# Fitting a minibinder to a bacterial DNA repair methyltransferase

An arginine, long and positively charged, stood on a helix at one side of the target site. Elsewhere the site offered a loop rich in glycine and a strand bearing phenylalanines. The target was a bacterial methylated-DNA--protein-cysteine methyltransferase, a protein that repairs DNA by transferring an alkyl group from a damaged base to one of its own cysteines.

Target sequence: MSYQAGIFETPLAPAVAVVDDRGALVQFFFAAQGSAEFPSLRGMAIRWNDEAIIPVVRQVGEYFENQRRHFDLPLAPMGSPFQKAVWAELTKIPFGTTMSYGELAARIGQPGGARAVGRANATNPIALVVPCHRVIGADGTLTGYAGGLPLKRALLEHEGVHRQNGQLELTGPLLPC

The starting design was a helical minibinder of 63 residues: SKLSEEEFREKLREFLVGLGFLEFQAEGIFRDVLDGAEPEDYKHAFDDEEMKIFKQLYDLFMN

This is the structural model for those sequences.
Amino acid sequence: MSYQAGIFETPLAPAVAVVDDRGALVQFFFAAQGSAEFPSLRGMAIRWNDEAIIPVVRQVGEYFENQRRHFDLPLAPMGSPFQKAVWAELTKIPFGTTMSYGELAARIGQPGGARAVGRANATNPIALVVPCHRVIGADGTLTGYAGGLPLKRALLEHEGVHRQNGQLELTGPLLPC
Amino acid sequence: SKLSEEEFREKLREFLVGLGFLEFQAEGIFRDVLDGAEPEDYKHAFDDEEMKIFKQLYDLFMN
């Protein structure tokens, strides 16, 4: 299998997008400024071609410009059937809303499976577009984001979550009532 | 600390990749720890034994 990848700037950080030979998004992640090496691509047959990711760049740009709240991109994440079921359910969580790990587990027919769902959420290979950042603890705590907690917070703030939930910060302890 | 930053990065990477995390996800968690995150911040992603290992690596680096 051969892949094509490109790197581009976003308001949060440079981002890397990887597409398969059909143009479907396989990985999307934010990278450190000035990075020239990407360990997650190690062992993949990558051809760097910015033209291959133009639809991704356009839609991500629209998202950060508040012109898009839903992505319309073909996706081909690699993972187990369970992971793919969780990731598919993630795509249904609307912009500016959140869901608990327990609620997500119930939606995929696995009530009581919050930990397994948390693992699947944390291993999501397609950040932002598959909105794993929208899953938080039932107490409002920001947990389990493999792309980094500062990034998760920034995405939720962009989507207005702190205003929608009446909280300005998502990583603190439960607020006293 | 008993682990240098680079030793911690590599051991954490080996641990996480062995559990099915992708390399960029392991790197993200490493950077979070450098920025003050603690293993408990990831409690939804690990079972009890895995959390024990993560905490051990964290303690060797931070203490």

All structures and outcomes described here were computed predictions about the binding interface, and none was measured. Each step made one or more mutations in the running best, meaning the best binder design up to that point, and compared the result with it. On the target, the arginine was Arg119, the glycine-rich stretch spanned Gly144 to Gly148, and the strand included Gln27 to Phe29.

## The binder's first loop and surrounding helices

For step 1, consider Gly20Asp, which left predicted binding about the same. It replaced a flexible glycine in the loop after the binder's first helix with a short, acidic residue. Neither the starting design nor this variant could be placed reliably on the target, so there were no trustworthy contacts to compare. The starting design remained the running best.

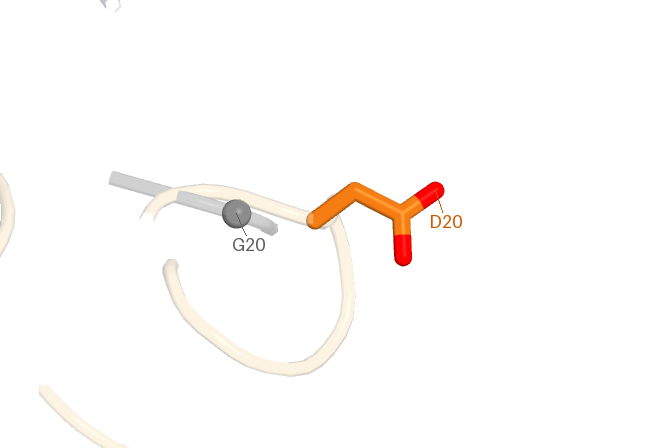
Close-up of Gly20Asp, with the old side chain in gray and the new in orange; target residues, blue in these close-ups, were too distant to be drawn here. The close-ups each come from a single predicted structure, whose polar contacts are dashed; some don't hold up in repeat predictions, and the text doesn't count them.

In step 2, Phe24Asn + Glu50Tyr was a loss for predicted binding. The binder's second helix gave up an aromatic ring for a small amide, while its fourth helix traded a negative charge for a ring. The binder's position on the target stayed uncertain, and the loss could not be assigned to either mutation. Both were dropped.

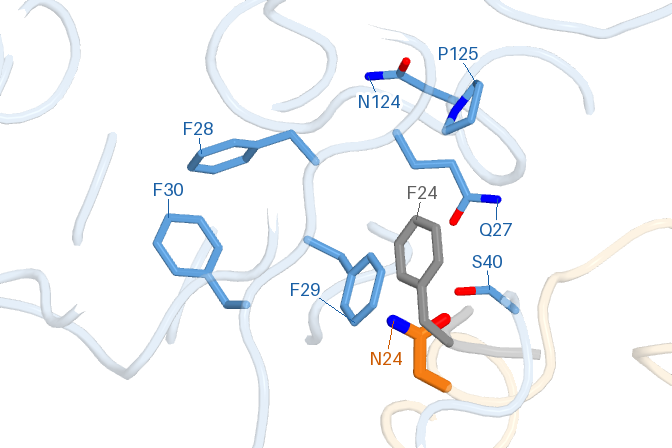
Close-up of Phe24Asn, with target residues including Gln27, Phe29, Ser40 and Pro125.

After Phe21Pro + Asp41Ser in step 3, the binder showed lower computed affinity than the running best. Proline removed an aromatic side chain from the binder's first loop and restricted its backbone, and serine removed a charge from the third helix. Either could have mattered, but with no dependable model of the complex the cause remained open.

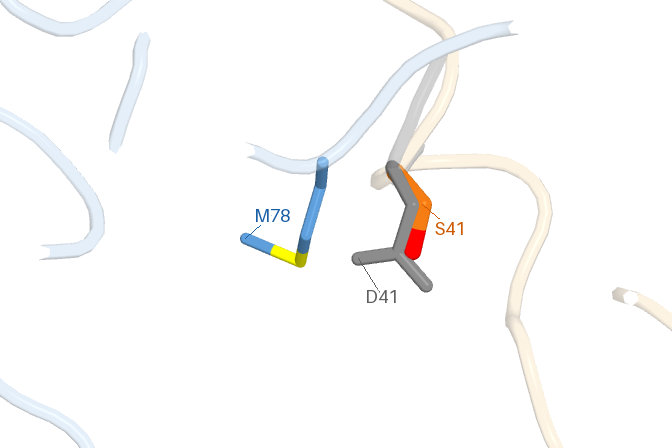
Close-up of Asp41Ser and target Met78, with the old binder superimposed on the new pose.

For step 4, consider Leu19Glu, which worsened modelled binding. A hydrophobic side chain at the end of the binder's first helix became a charged one. Glutamate is generally harder to bury than leucine because it must shed tightly held water, though neither design docked firmly enough to show whether that applied here. The leucine stayed.

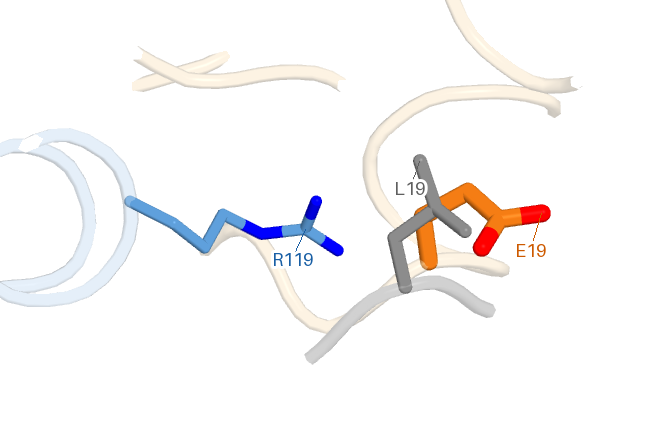
Close-up of Leu19Glu with target Arg119.

In step 5, Tyr42Phe was binding-neutral in the prediction. This mutation in the third helix kept the aromatic ring and removed only its hydroxyl. Such a swap can reveal whether a hydroxyl matters, but it said little while the binder's placement was unresolved. The running best kept its tyrosine.

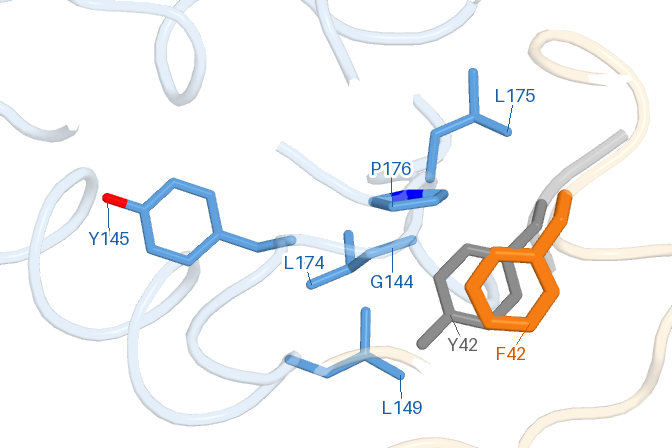
Close-up of Tyr42Phe, with target residues including Gly144, Tyr145 and Leu149.

After Phe21Tyr + Phe24Tyr in step 6, the binder lost predicted affinity relative to the running best. Each ring gained a hydroxyl, one in the first loop and one in the second helix. Perhaps a polar tip was unwelcome at one of these positions, but there were no reliable contacts to check, and the two effects could not be separated.

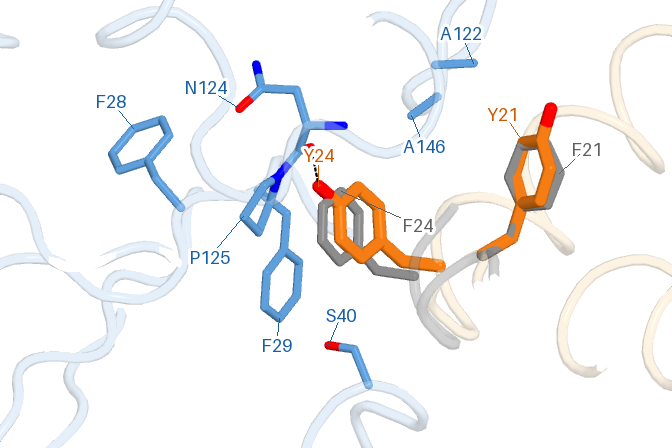
Close-up of Phe21Tyr + Phe24Tyr, with target residues including Phe29, Ala122, Pro125 and Ala146.

For step 7, consider Phe21Ser, which weakened computed binding. The binding mode was still unclear, but this time binder position 21 had changed alone. The result suggested that its large hydrophobic ring was useful, in keeping with the paired mutations that had put proline or tyrosine there. The starting design was still the running best.

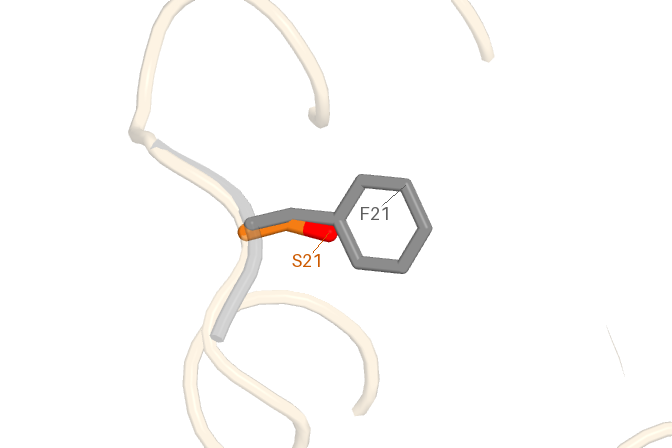
Close-up of Phe21Ser, with the old binder superimposed on the new pose and no target residue near enough to be drawn.

## Charged positions on the binder's second and fourth helices

In step 8, Asp35Arg was a gain for predicted binding. Where the starting design had lacked a well-defined placement, the variant adopted one, with the new arginine on its second helix resting against target Pro150. Arginine has a long, partly nonpolar stem that can lie along a proline ring, whereas aspartate holds its charge close to the backbone. The extra reach, the reversed charge or both may have helped. Asp35Arg was carried forward.

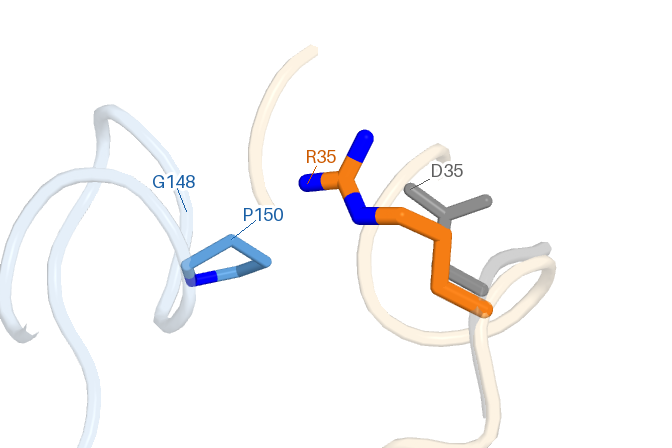
Close-up of Asp35Arg with target Gly148 and Pro150.

After Glu49Asp in step 9, the binder's modelled affinity was roughly level with the running best. Neither side chain at this fourth-helix position kept up any contact with the target. Shortening such a residue while preserving its charge probably changed little at the interface, and the glutamate was retained.

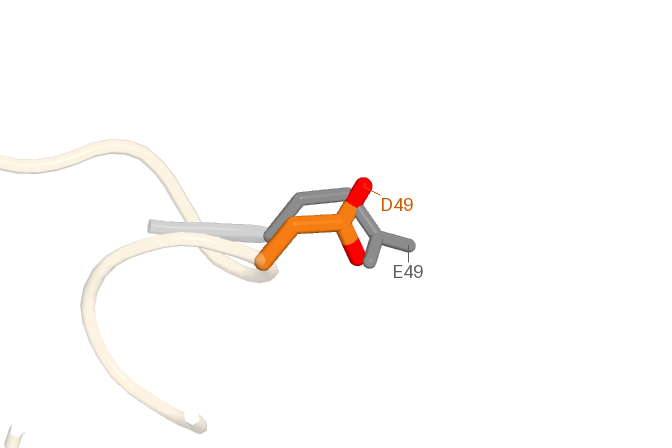
Close-up of Glu49Asp, with no target residue near enough to be drawn.

For step 10, consider Arg35Glu, which worsened predicted binding. The arginine had lain against target Pro150, but the glutamate only grazed it. Both acidic residues had now fared worse than arginine at binder position 35, suggesting a preference for a longer side chain or against negative charge. The arginine formed no salt bridge with the target, so the contacts did not establish a role for charge. It stayed in the running best.

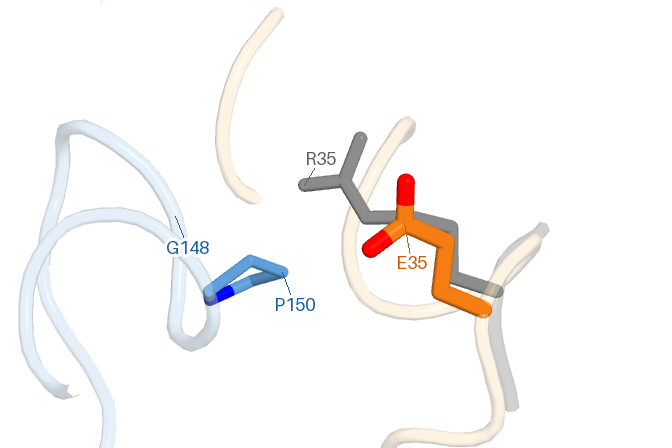
Close-up of Arg35Glu with target Gly148 and Pro150.

## The binder's second helix along the target's loops

In step 11, Gln25Tyr was a large loss for computed binding. Binder Gln25 had hydrogen-bonded to the backbone of target Thr123 and Asn124 while nestling against target Thr123 and Ala146. With tyrosine there, the binder no longer had a reliable placement. Glutamine's slim, flexible side chain ends in an amide that can both donate and accept hydrogen bonds, and a rigid ring probably could not present its hydroxyl in the same place.

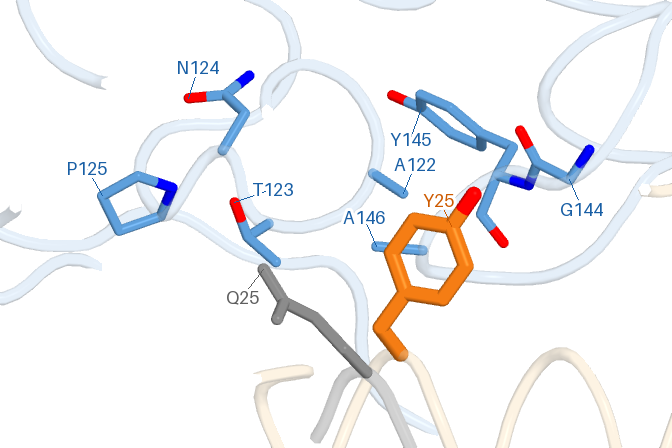
Close-up of Gln25Tyr, with target residues including Thr123, Asn124 and Ala146.

After Gln25Phe in step 12, predicted affinity fell far below that of the running best. Phenylalanine has no side-chain group that could replace the glutamine's hydrogen bonds, and the complex again became ill-defined. Since the ring fared badly with or without a hydroxyl, the likely lesson was that this spot between two target loops needed a narrow side chain with well-placed polar atoms.

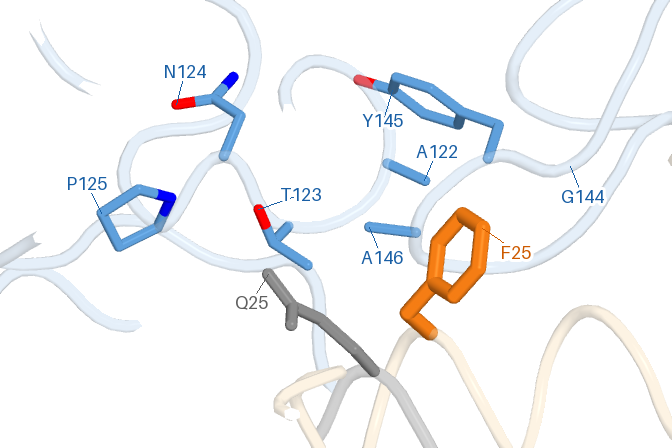
Close-up of Gln25Phe, with target residues including Thr123, Asn124, Tyr145 and Ala146.

For step 13, consider Gln25Phe + Arg35Met, which greatly weakened modelled binding. Methionine is long and nonpolar and might in principle have leaned on target Pro150 as arginine did, but the variant docked too uncertainly to tell. Gln25Phe had already caused a large loss alone, so this pair offered no separate verdict on methionine.

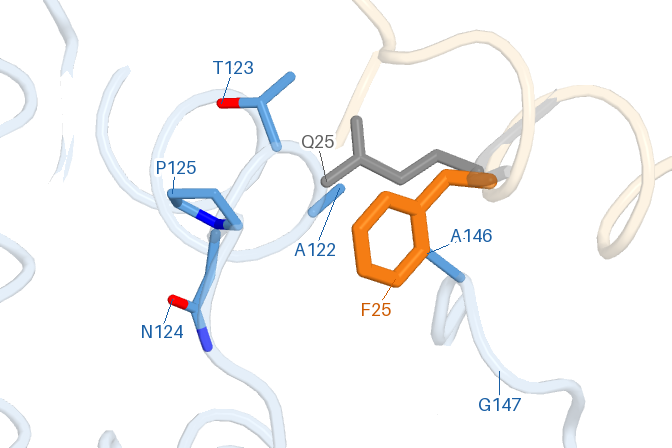
Close-up of Gln25Phe, with the variant superimposed on the earlier design's pose and target residues including Thr123, Asn124 and Ala146.

In step 14, Asp32Lys was a heavy loss for predicted binding. Binder Asp32 had sat against target Gly148 and Leu149 and hydrogen-bonded to the backbone of the latter, where the glycine-rich loop entered a helix. The lysine variant had no dependable binding mode. Backbone NH groups at the start of a helix often lack partners and suit a short, negative side chain. Lysine cannot accept their hydrogen bonds, which plausibly explained the result. The running best still carried only Asp35Arg.

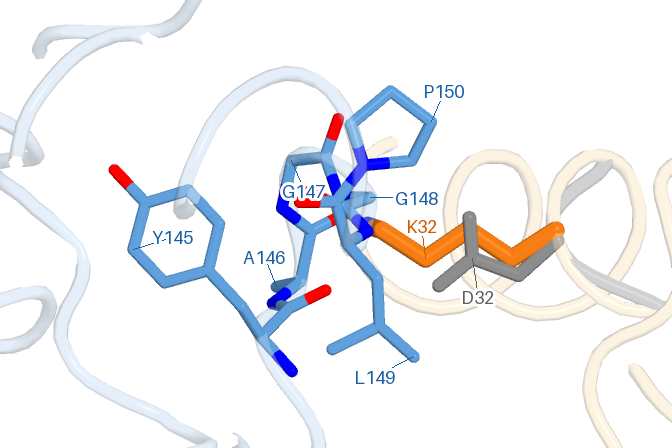
Close-up of Asp32Lys, with the variant superimposed on the earlier design's pose and target residues including Gly148, Leu149 and Pro150.

## The target's strand, arginine-bearing helix and glycine-rich loop

After Phe24Trp in step 15, the binder showed a large gain in predicted affinity over the running best. The phenylalanine on its second helix had contacted target Phe29. Tryptophan kept that contact and also reached target Ser40 and Pro125. Aromatic faces sit well against both phenylalanine and proline, and the broader indole ring probably covered a patch that the smaller ring had left partly open. Phe24Trp joined Asp35Arg in the running best.

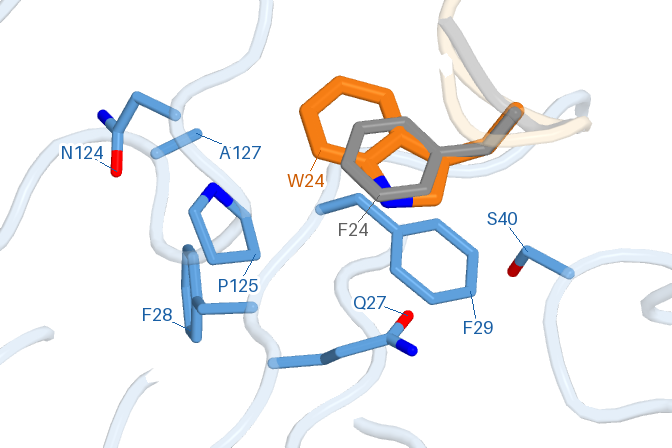
Close-up of Phe24Trp, with target residues including Gln27, Phe29, Ser40 and Pro125.

For step 16, consider Arg35His + Phe46Gln, which sharply worsened computed binding. In the running best, binder Arg35 now only brushed target Gly148 and Pro150, while binder Phe46, in the loop before the fourth helix, hydrogen-bonded through its backbone to target Arg115. The variant could not be positioned with confidence. Those contacts hardly explained so large a loss, since glutamine has the same backbone groups. The phenylalanine may have supported the binder's own shape, but neither mutation was tested alone, and both were discarded.

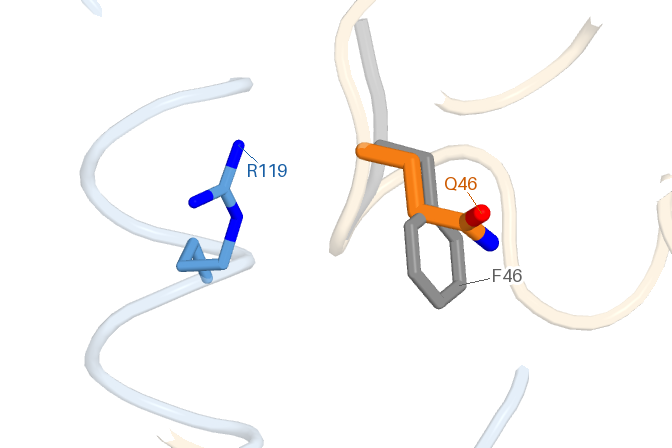
Close-up of Phe46Gln with target Arg119.

In step 17, Trp24Gln was a major loss for modelled binding. Glutamine still met target Phe29 but gave up the contacts with target Ser40 and Pro125. Phenylalanine had lacked those same contacts, which strengthened the inference that a broad ring surface mattered at binder position 24. The amide that suited neighbouring position 25 was a poor substitute here, and the tryptophan stayed.

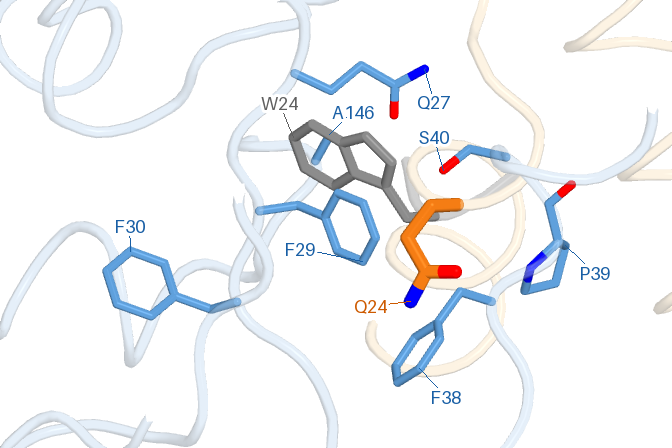
Close-up of Trp24Gln, with target residues including Gln27, Phe29, Pro39 and Ser40.

After Gly28Asn + Asp41Leu in step 18, the binder gained predicted affinity over the running best. Binder Gly28, in the second helix, had made only glancing contact with target Ala146 and Gly148. Asparagine hydrogen-bonded to the backbone of target Ala146 and Gly147 and fitted against Gly147 and Gly148 in the same loop. Glycines leave a backbone accessible, so a short amide was a natural partner.

In the third helix, binder Asp41 had contacted target Leu149 and shared a backbone-to-backbone hydrogen bond with target Gly144. Leucine preserved both and added packing against target Thr143 and Gly144, perhaps because an uncharged side chain was easier to bury there. Binder Ile29, itself unchanged, also came to rest against target Ala146. Either mutation or both could have supplied the gain, and they were carried forward together.

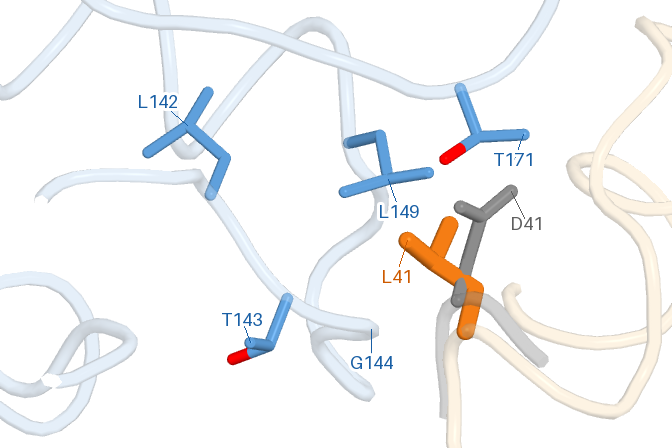
Close-up of Asp41Leu, with target residues including Thr143, Gly144 and Leu149.

## The interface as a whole

The best design overall carried Phe24Trp + Gly28Asn + Asp35Arg + Asp41Leu. Its predicted binding was far better than that of the starting design, and its interface was modelled with confidence.

Final sequence: SKLSEEEFREKLREFLVGLGFLEWQAENIFRDVLRGAEPELYKHAFDDEEMKIFKQLYDLFMN

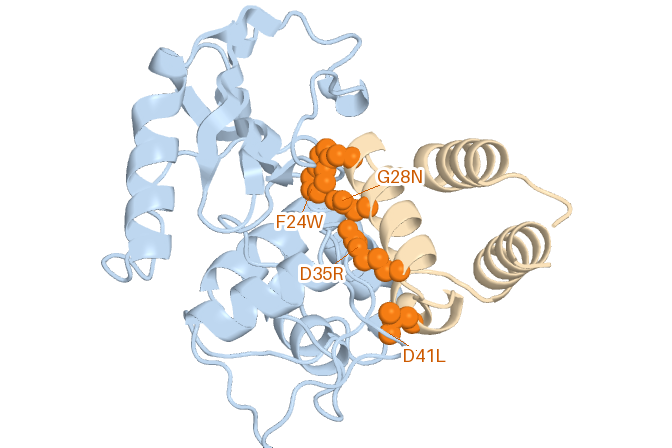
The whole final complex, with the target in pale blue, the binder in pale orange and the side chains that differ from the start as orange spheres.

The predictions favored a second helix that offered slim polar side chains to the target's backbone. Binder Gln25 bonded to target Thr123 and Asn124, binder Asn28 to target Ala146 and Gly147, and binder Asp32 to target Leu149. Beside them, a broad aromatic was preferred at binder position 24, where the tryptophan of the final model lay against target Phe29 and Pro125 and hydrogen-bonded to target Gln27. Arginine was favored at binder position 35, next to target Pro150. Leucine at binder position 41 and asparagine at 28 were supported only as a pair.

Unchanged residues engaged the target's arginines. Binder Leu19 and Phe21 gave target Arg119 hydrophobic surfaces to lie against, the backbone of binder Ala45 hydrogen-bonded to it, and binder Glu50 formed a salt bridge with it. Target Arg115 was met by the backbone of binder Phe46 and a salt bridge from binder Asp48, although neither acidic partner was tested alone.

On the binder, the predictions argued most strongly against aromatic rings at position 25, lysine at 32, glutamine at 24 and the pairing of histidine at 35 with glutamine at 46. They also disfavored acids at 35 and, on the less certain evidence of poorly placed designs, the loss of hydrophobic side chains at 19 and 21.